Engineer: The target is a GntR family transcriptional regulator from Bacteroidales: MEFKTERPIYRQIADYCFARILAGEWPPGSRIPSVRELAVMMTVNTHTVLKAFEFLQSHGIIAPRRGMGFYLTDDAPQRIAATRREDFFSSTVPALAEEMRLLGITPDQLLEALAATTATVHN

The starting design is a 64-residue minibinder: GITKEDVDEFLKLLENYANSDDMIENGKNVAEDMVEQTESKELAEEIKERFEKIIEEYEKRKNQ

Folding the sequences together gives this model.
């Protein structure tokens, strides 16, 4: 029996950062919490947070400001959206498609359910 | 506890991606935390020695 792979902790740390950035709690151009501050906030080891920082930096979401720590890049929201969009189409959609096959759910049934869900959110 | 695998992963990350003073400072803090958390004197010495080499290589590249 196979189970979905758990999302690595460093990616969960990145997701936490994404949420703070997209909610505006960390405004554009601001300094993000340090590795030690995040480790305390999230009750994780500092080396795991460092791995999350490398991930964020490699995706252009944060950048160092010499001696001042790490700051949000100007296009961080757009880069987060791109990262989430990549993950959606490379992981979420295939997993959904497999479940639809197993349950006999058609694309039309999915579209109807999505339309109903979207209408509820906008009311 | 801190394992040899944790130490190797951390040091390899720095060797490949320590391209700024700020990442080196983060690395220093992590190395200090690992040394404080490990009960193995051999592992603590390994962290210190390998991290010092990383700093030296970074400073060499920075000054070129």
């Amino acid at each position: 029996m196979e189970f979905k792979t758990e999302r690595p902790i460093y990616r969960q740390i990145a997701d936490y950062c994404f949420a703070r950035i997209l909610a505006g709690e960390w405004p554009p151009g601001s300094r993000i919490p340090s590795v030690r501050e995040l480790a305390v906030m999230m009750t994780v080891n500092t080396h795991t947070v460092l791995k999350a920082f490398e991930f964020l930096q490699s995706h252009g979401i944060i950048a160092p400001r010499r001696g001042m720590g790490f700051y949000l890049t100007d296009d961080a929201p757009q880069r987060i959206a791109a990262t989430r969009r990549e993950d959606f189409f490379s992981s979420t959609v295939p997993a959904l498609a497999e479940e639809m096959r197993l349950l006999g759910i058609t694309p039309d049934q999915l579209l109807e359910a999505l339309a109903a869900t979207t209408a509820t959110v906008h009311n | 506890g801190i394992t040899k695998e944790d130490v190797d992963e951390f040091l390899k990350l720095l060797e490949n991606y320590a391209n700024s003073d700020d990442m080196i400072e983060n690395g220093k803090n992590v190395a200090e935390d690992m040394v404080e958390q490990t009960e193995s004197k051999e592992l603590a010495e390994e962290i210190k020695e390998r991290f010092e080499k990383i700093i030296e290589e970074y400073e060499k590249r920075k000054n070129q």

How does it sit on the target?

Analyst: The structures and the changes in binding all come from a computer model judging predicted interfaces, and none is measured. The binder uses two helices. From helix 1, Asp6, Glu9, Phe10, Leu13 and Tyr17 run along the target helix bearing His47, Leu50, Lys51 and Glu54. Helix 2 places Asp22 against the target's strands and loop from Pro64 to Phe70, then passes target Val35 and Arg36 to reach target Thr46 and His47.

Engineer: Taking that as the current lead, what does Asp33Gln do? Asp33, in helix 2, forms a salt bridge with target Arg36 and a hydrogen bond with target Thr46.

Analyst: It brings a large predicted loss, and the mutant cannot be placed reliably on the target. Glutamine can still form hydrogen bonds, but it is longer and uncharged, so this spot probably depends on a short acid beside the arginine.

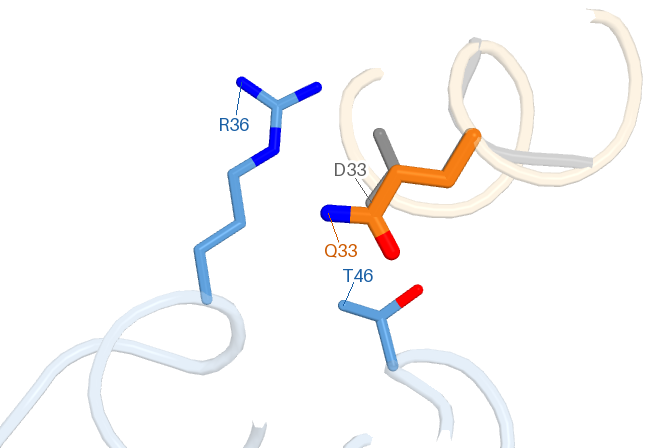
Asp33Gln laid onto the earlier design's pose, with the old side chain gray, the new one orange, and target Arg36 and Thr46 blue. Each close-up shows one of several predicted models, with close polar atoms joined by dashes; the discussion ignores those that don't recur across predictions.

Engineer: What about Ser20Arg with Met34Ile? Ser20, in the loop between the helices, touches target Pro64, while Met34 in helix 2 rests against target His47.

Analyst: This mutant is far less likely to bind, by the model, and its position is uncertain. Arginine may crowd the loop, or the branched isoleucine may fit the helix poorly, but the pair doesn't separate those effects.

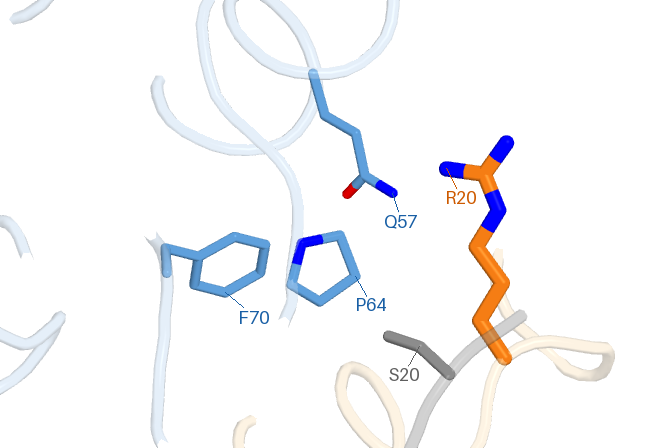
Ser20Arg with target Gln57, Pro64 and Phe70.

Engineer: In helix 1, Phe10 lies against target Leu50. How does Phe10Ile fare?

Analyst: The predicted effect is strongly negative, with no dependable arrangement of the complex. Both side chains are hydrophobic, which suggests that the ring's size and flat shape matter here too.

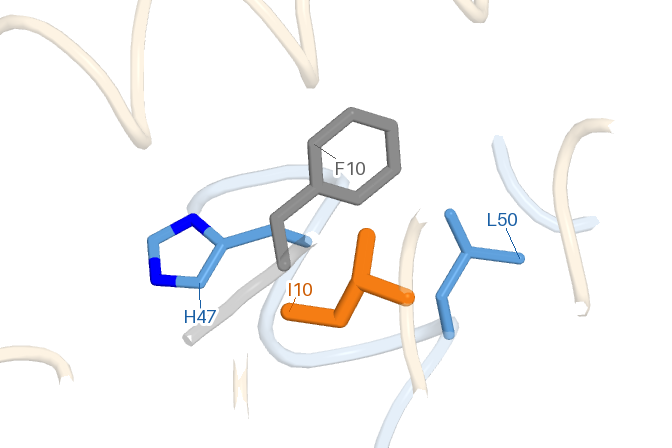
Phe10Ile beside target His47 and Leu50.

Engineer: And Asp22His? Asp22 contacts target Pro64, Arg66, Gly69 and Phe70, and hydrogen-bonds to the target backbone at Gly67, Met68 and Gly69.

Analyst: It is expected to be a much weaker binder, and no clear binding mode emerges. A carboxylate is well suited to accepting hydrogen bonds from a loop's backbone NH groups. A bulkier, mostly neutral histidine probably cannot take over that job.

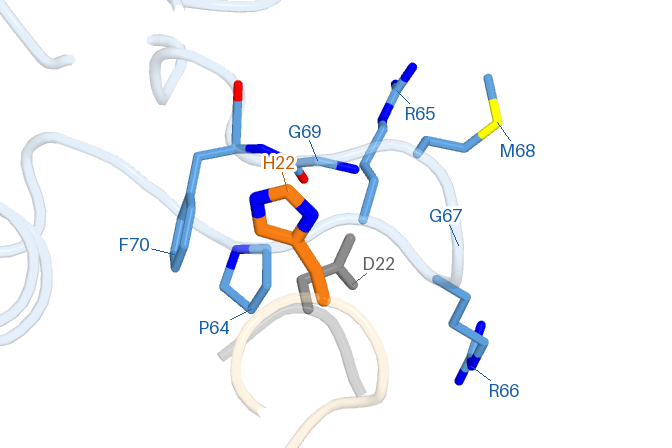
Asp22His at the target segment from Pro64 to Phe70.

Engineer: Back at the loop contact with target Pro64, what happens with Ser20Asp alone?

Analyst: That gives a predicted loss. Asp20 only grazes the proline. Elsewhere, binder Tyr17 gains a hydrogen bond to target Glu54, while binder Glu9 loses its packing against target Lys51. A small neutral residue may sit beside the proline more comfortably than a charged one.

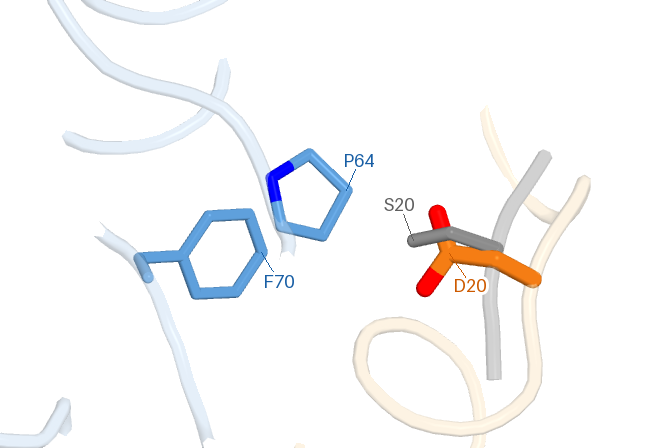
Ser20Asp near target Pro64 and Phe70.

Engineer: Suppose Asn29Ser comes with Met34Val. Asn29 leans on target Arg36 and shares a backbone hydrogen bond with it, and Met34 meets target His47.

Analyst: The predicted loss is large, and the model finds no convincing placement. Both mutations shorten side chains on helix 2, so lost reach is a plausible cause, though either could be responsible.

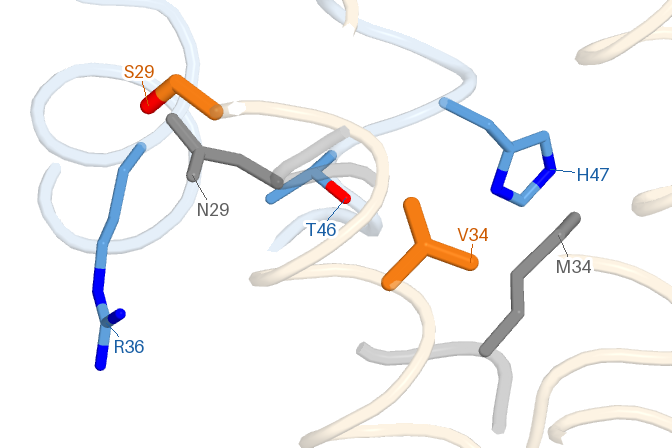
Asn29Ser and Met34Val with target Arg36, Thr46 and His47.

Engineer: How about Leu13Asn with Met34Leu? Leu13 nestles among target Leu50, Lys51 and Glu54, and Met34 again starts against target His47.

Analyst: By the model, binding becomes far less likely, and the geometry is unresolved. Asparagine is polar and a poor helix former, while leucine lacks methionine's flexible reach. Either could hurt. The starting design is still the current lead.

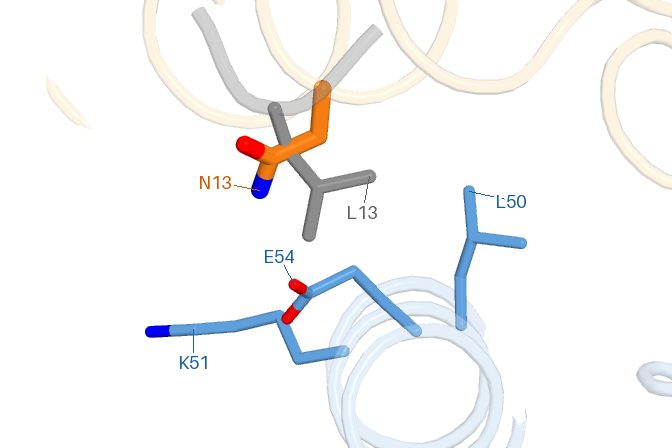
Leu13Asn among target Leu50, Lys51 and Glu54.

Engineer: What does Asp22Glu do, where the aspartate bonds to the backbone of target Gly67, Met68 and Gly69?

Analyst: It yields a predicted gain and becomes the current lead. Glu22 still contacts target Pro64, Arg66, Gly69 and Phe70, but keeps only the Gly67 hydrogen bond, so the contacts don't explain the gain. Set beside the histidine result, it suggests that this loop favors an acid.

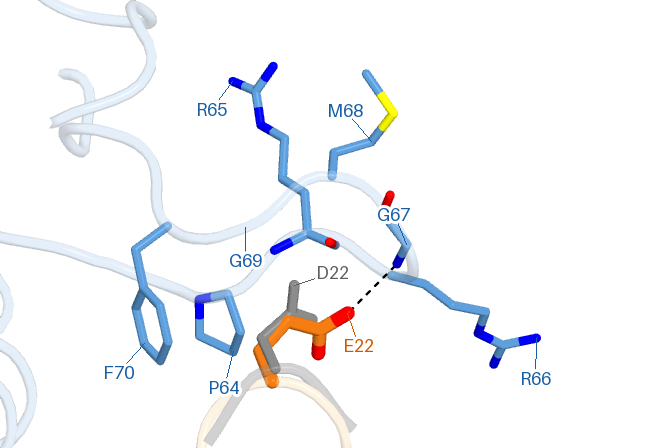
Asp22Glu at the target segment from Pro64 to Phe70.

Engineer: With Glu22 carried forward, consider Met23Arg plus Glu32Arg. Met23 touches target Leu50 and Phe70, and Glu32 forms a salt bridge with target Arg36.

Analyst: The predicted effect is sharply negative, leaving no trustworthy complex to inspect. One mutation puts a charge on a hydrophobic patch, and the other faces an arginine with a like charge. Both look unfavorable, but neither is isolated.

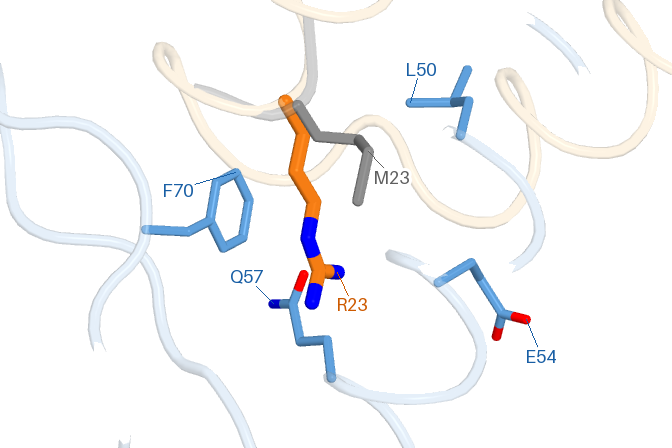
Met23Arg laid onto the earlier design's pose, with target Leu50, Glu54, Gln57 and Phe70.

Engineer: And Met34Lys by itself, at the contact with target His47?

Analyst: The model expects a much weaker binder and cannot settle where it sits. Lysine is long and flexible like methionine, so its charged tip is the likely problem. This shows that position 34 is sensitive, without establishing what its earlier, paired substitutions do alone.

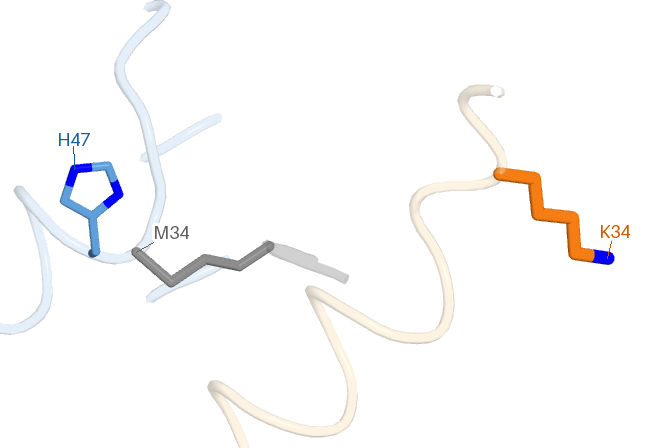
Met34Lys laid onto the earlier design's pose, beside target His47.

Engineer: Asn26, in helix 2, touches target Val35 and Leu50. What comes of Asn26Glu?

Analyst: The predicted effect is positive, so Glu26 joins Glu22 in the current lead. It stays against target Val35 and trades target Leu50 for Phe70. The longer side chain probably helps by spanning the gap between the valine's helix and the phenylalanine's strand.

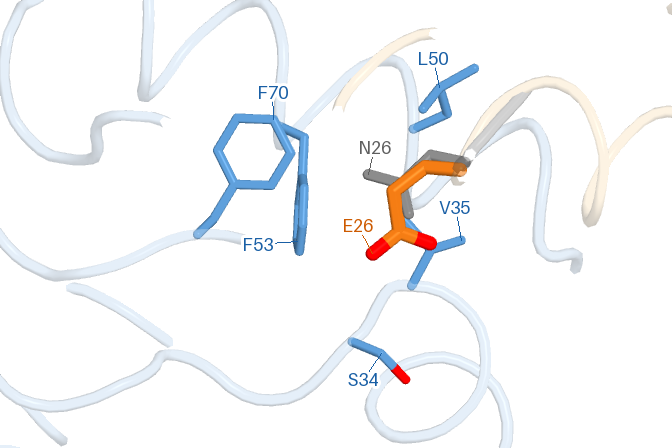
Asn26Glu with target Ser34, Val35, Leu50, Phe53 and Phe70.

Engineer: Then what about Glu26Asp, starting from those contacts with target Val35 and Phe70?

Analyst: That is a large predicted loss. Asp26 keeps the valine but no longer reaches the phenylalanine. Since the charge is unchanged, length appears to be what matters.

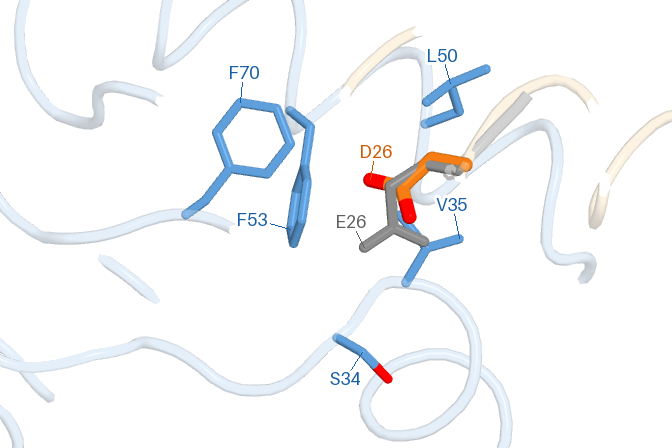
Glu26Asp with target Ser34, Val35, Leu50, Phe53 and Phe70.

Engineer: Take Ser20Leu with Glu22Phe. In the current lead, Ser20 touches target Pro64, while Glu22 lies against target Pro64, Arg65, Arg66, Gly69 and Phe70 and hydrogen-bonds to the target backbone at Arg66 and Gly67.

Analyst: This mutant is much less likely to bind, by the model. Phe22 has the same neighbors but no hydrogen bonds, and Leu20 makes no consistent contact. Binder Tyr17 gains packing and a hydrogen bond with target Gln57, but binder Leu14 loses target Leu50 and binder Glu26 loses target Phe70. Bulk probably cannot replace the acid's bonds, although the loop mutation may share the blame.

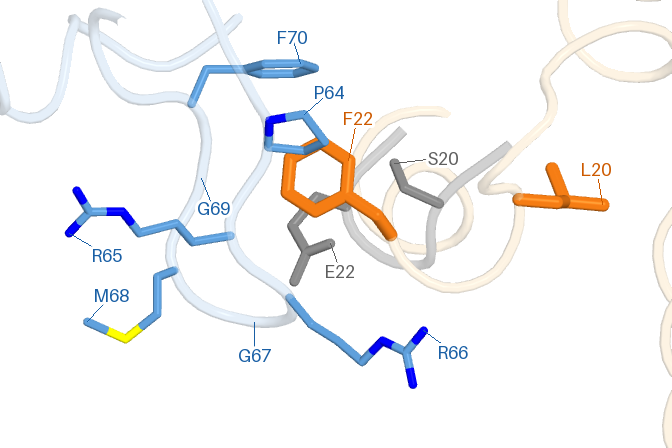
Glu22Phe and Ser20Leu at the target segment from Pro64 to Phe70.

Engineer: What of Glu26Leu with Gln37His? Glu26 spans target Val35 and Phe70, and Gln37, further along helix 2, just brushes target Asn45.

Analyst: Together they cause a large predicted loss, with no reliable placement. Leucine may lack the reach or the polar tip that position 26 needs, but the histidine's part is unknown.

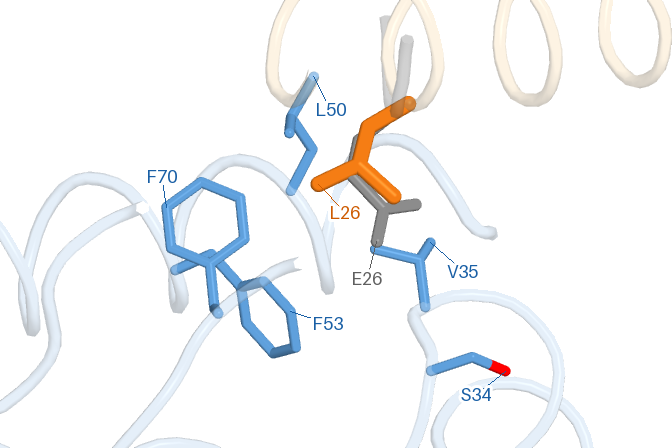
Glu26Leu with target Ser34, Val35, Leu50, Phe53 and Phe70.

Engineer: What of Leu13Thr with Tyr17Ala, in helix 1? Leu13 contacts target Leu50, Lys51 and Glu54, and Tyr17 rests on that same glutamate.

Analyst: This is expected to be a stronger binder, and both mutations enter the current lead. Thr13 keeps the leucine's partners. Ala17 still touches target Glu54 and adds a backbone hydrogen bond with target Gln57, while binder Met23 loses target Leu50. Smaller side chains may let the helix settle closer, though neither mutation can be credited alone.

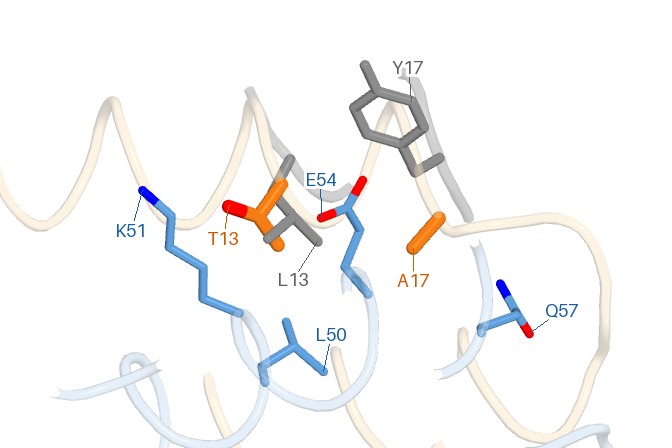
Leu13Thr and Tyr17Ala along target Leu50, Lys51, Glu54 and Gln57.

Engineer: From there, how does Ala17Ser with Asn29Asp do? Ala17 meets target Glu54 and Gln57, and Asn29 has its packing and backbone hydrogen bond with target Arg36.

Analyst: The predicted effect is about neutral, so the current lead stays. Asp29 keeps those contacts and adds a salt bridge to the arginine. Ser17 keeps target Glu54 but loses the bond with target Gln57. The changes may cancel, or each may matter little.

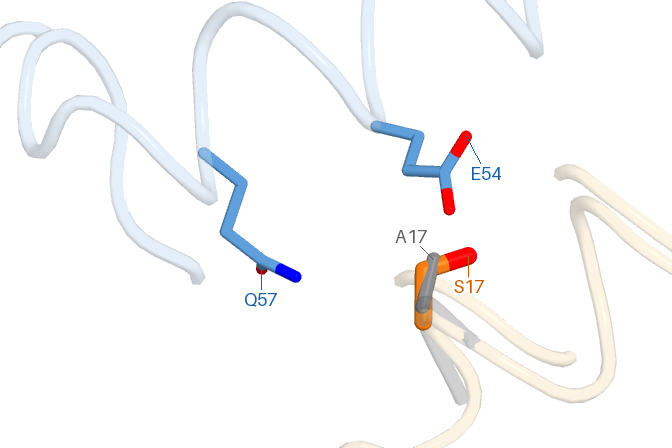
Ala17Ser beside target Glu54 and Gln57.

Engineer: Gly27, in helix 2, makes only glancing contact with target Leu50. What about Gly27Asp?

Analyst: Binding is far less likely, by the model, and the complex has no well-defined arrangement. The glycine probably marks a tight spot, where aspartate would force both bulk and charge against a hydrophobic side chain.

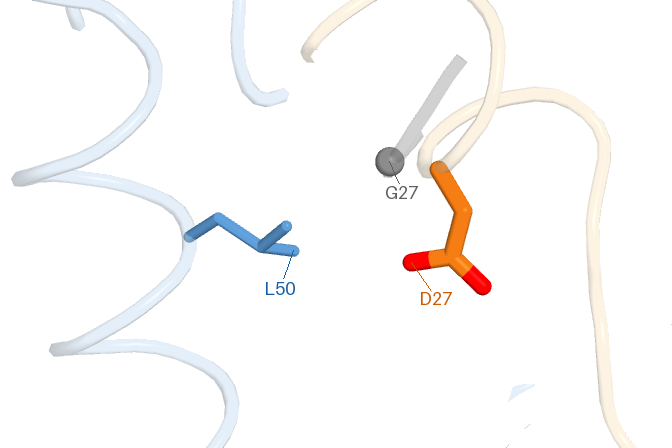
Gly27Asp beside target Leu50.

Engineer: How does Glu26Asp behave with Thr13 and Ala17 present? Here Glu26 touches target Val35 and Phe70 and also hydrogen-bonds to the valine's backbone.

Analyst: The predicted effect is negative. Asp26 touches only the valine, without the hydrogen bond. Binder Thr13 and Leu14 also lose target Leu50, and binder Glu22 loses target Arg65. Short reach is again the likely cause, and it may shift the whole binder.

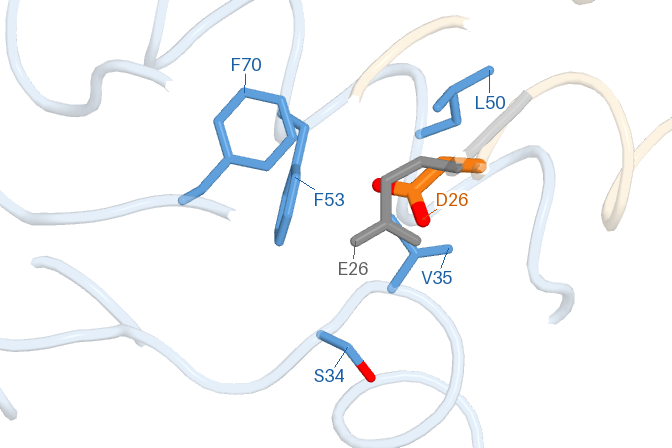
Glu26Asp near target Ser34, Val35, Leu50, Phe53 and Phe70.

Engineer: Which design comes out best overall?

Analyst: The one carrying Leu13Thr, Tyr17Ala, Asp22Glu and Asn26Glu. It is expected to be a much stronger binder than the start, and its interface is predicted with confidence.

Its sequence is: GITKEDVDEFLKTLENAANSDEMIEEGKNVAEDMVEQTESKELAEEIKERFEKIIEEYEKRKNQ

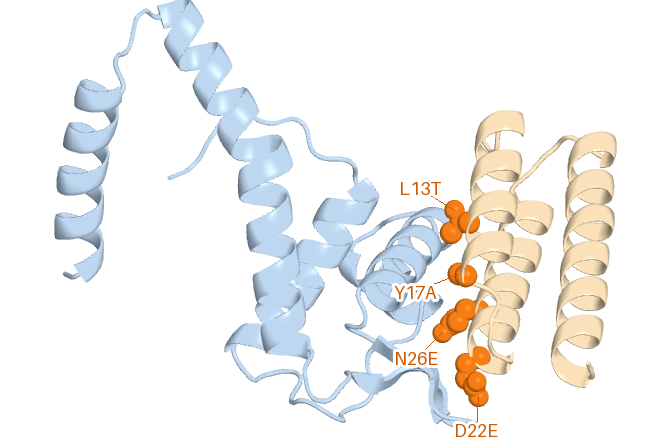
The whole final complex, with the target pale blue, the binder pale orange, and side chains that differ from the start as orange spheres.

Engineer: So what does this target want from a binder?

Analyst: The predictions favor well-placed acids along helix 2: glutamate at 22 for the target loop around Gly67, glutamate at 26 to reach target Val35 and Phe70, and aspartate at 33 for target Arg36 and Thr46, with binder Glu32 pairing with the same arginine. They also favor keeping the binder's aromatic Phe10 and flexible, nonpolar Met34 at the target's His47 and Leu50 patch, where binder Val30 also sits. Binder Met23 covers target Phe53 and Phe70. Small residues suit the other binder positions: Gly27, Ser20, and Thr13 with Ala17 as a pair.

By the model, the things to avoid are removing the acid at 22 or 33, shortening it at 26, swapping the ring at 10 for isoleucine, and putting aspartate at 20 or 27 or lysine at 34.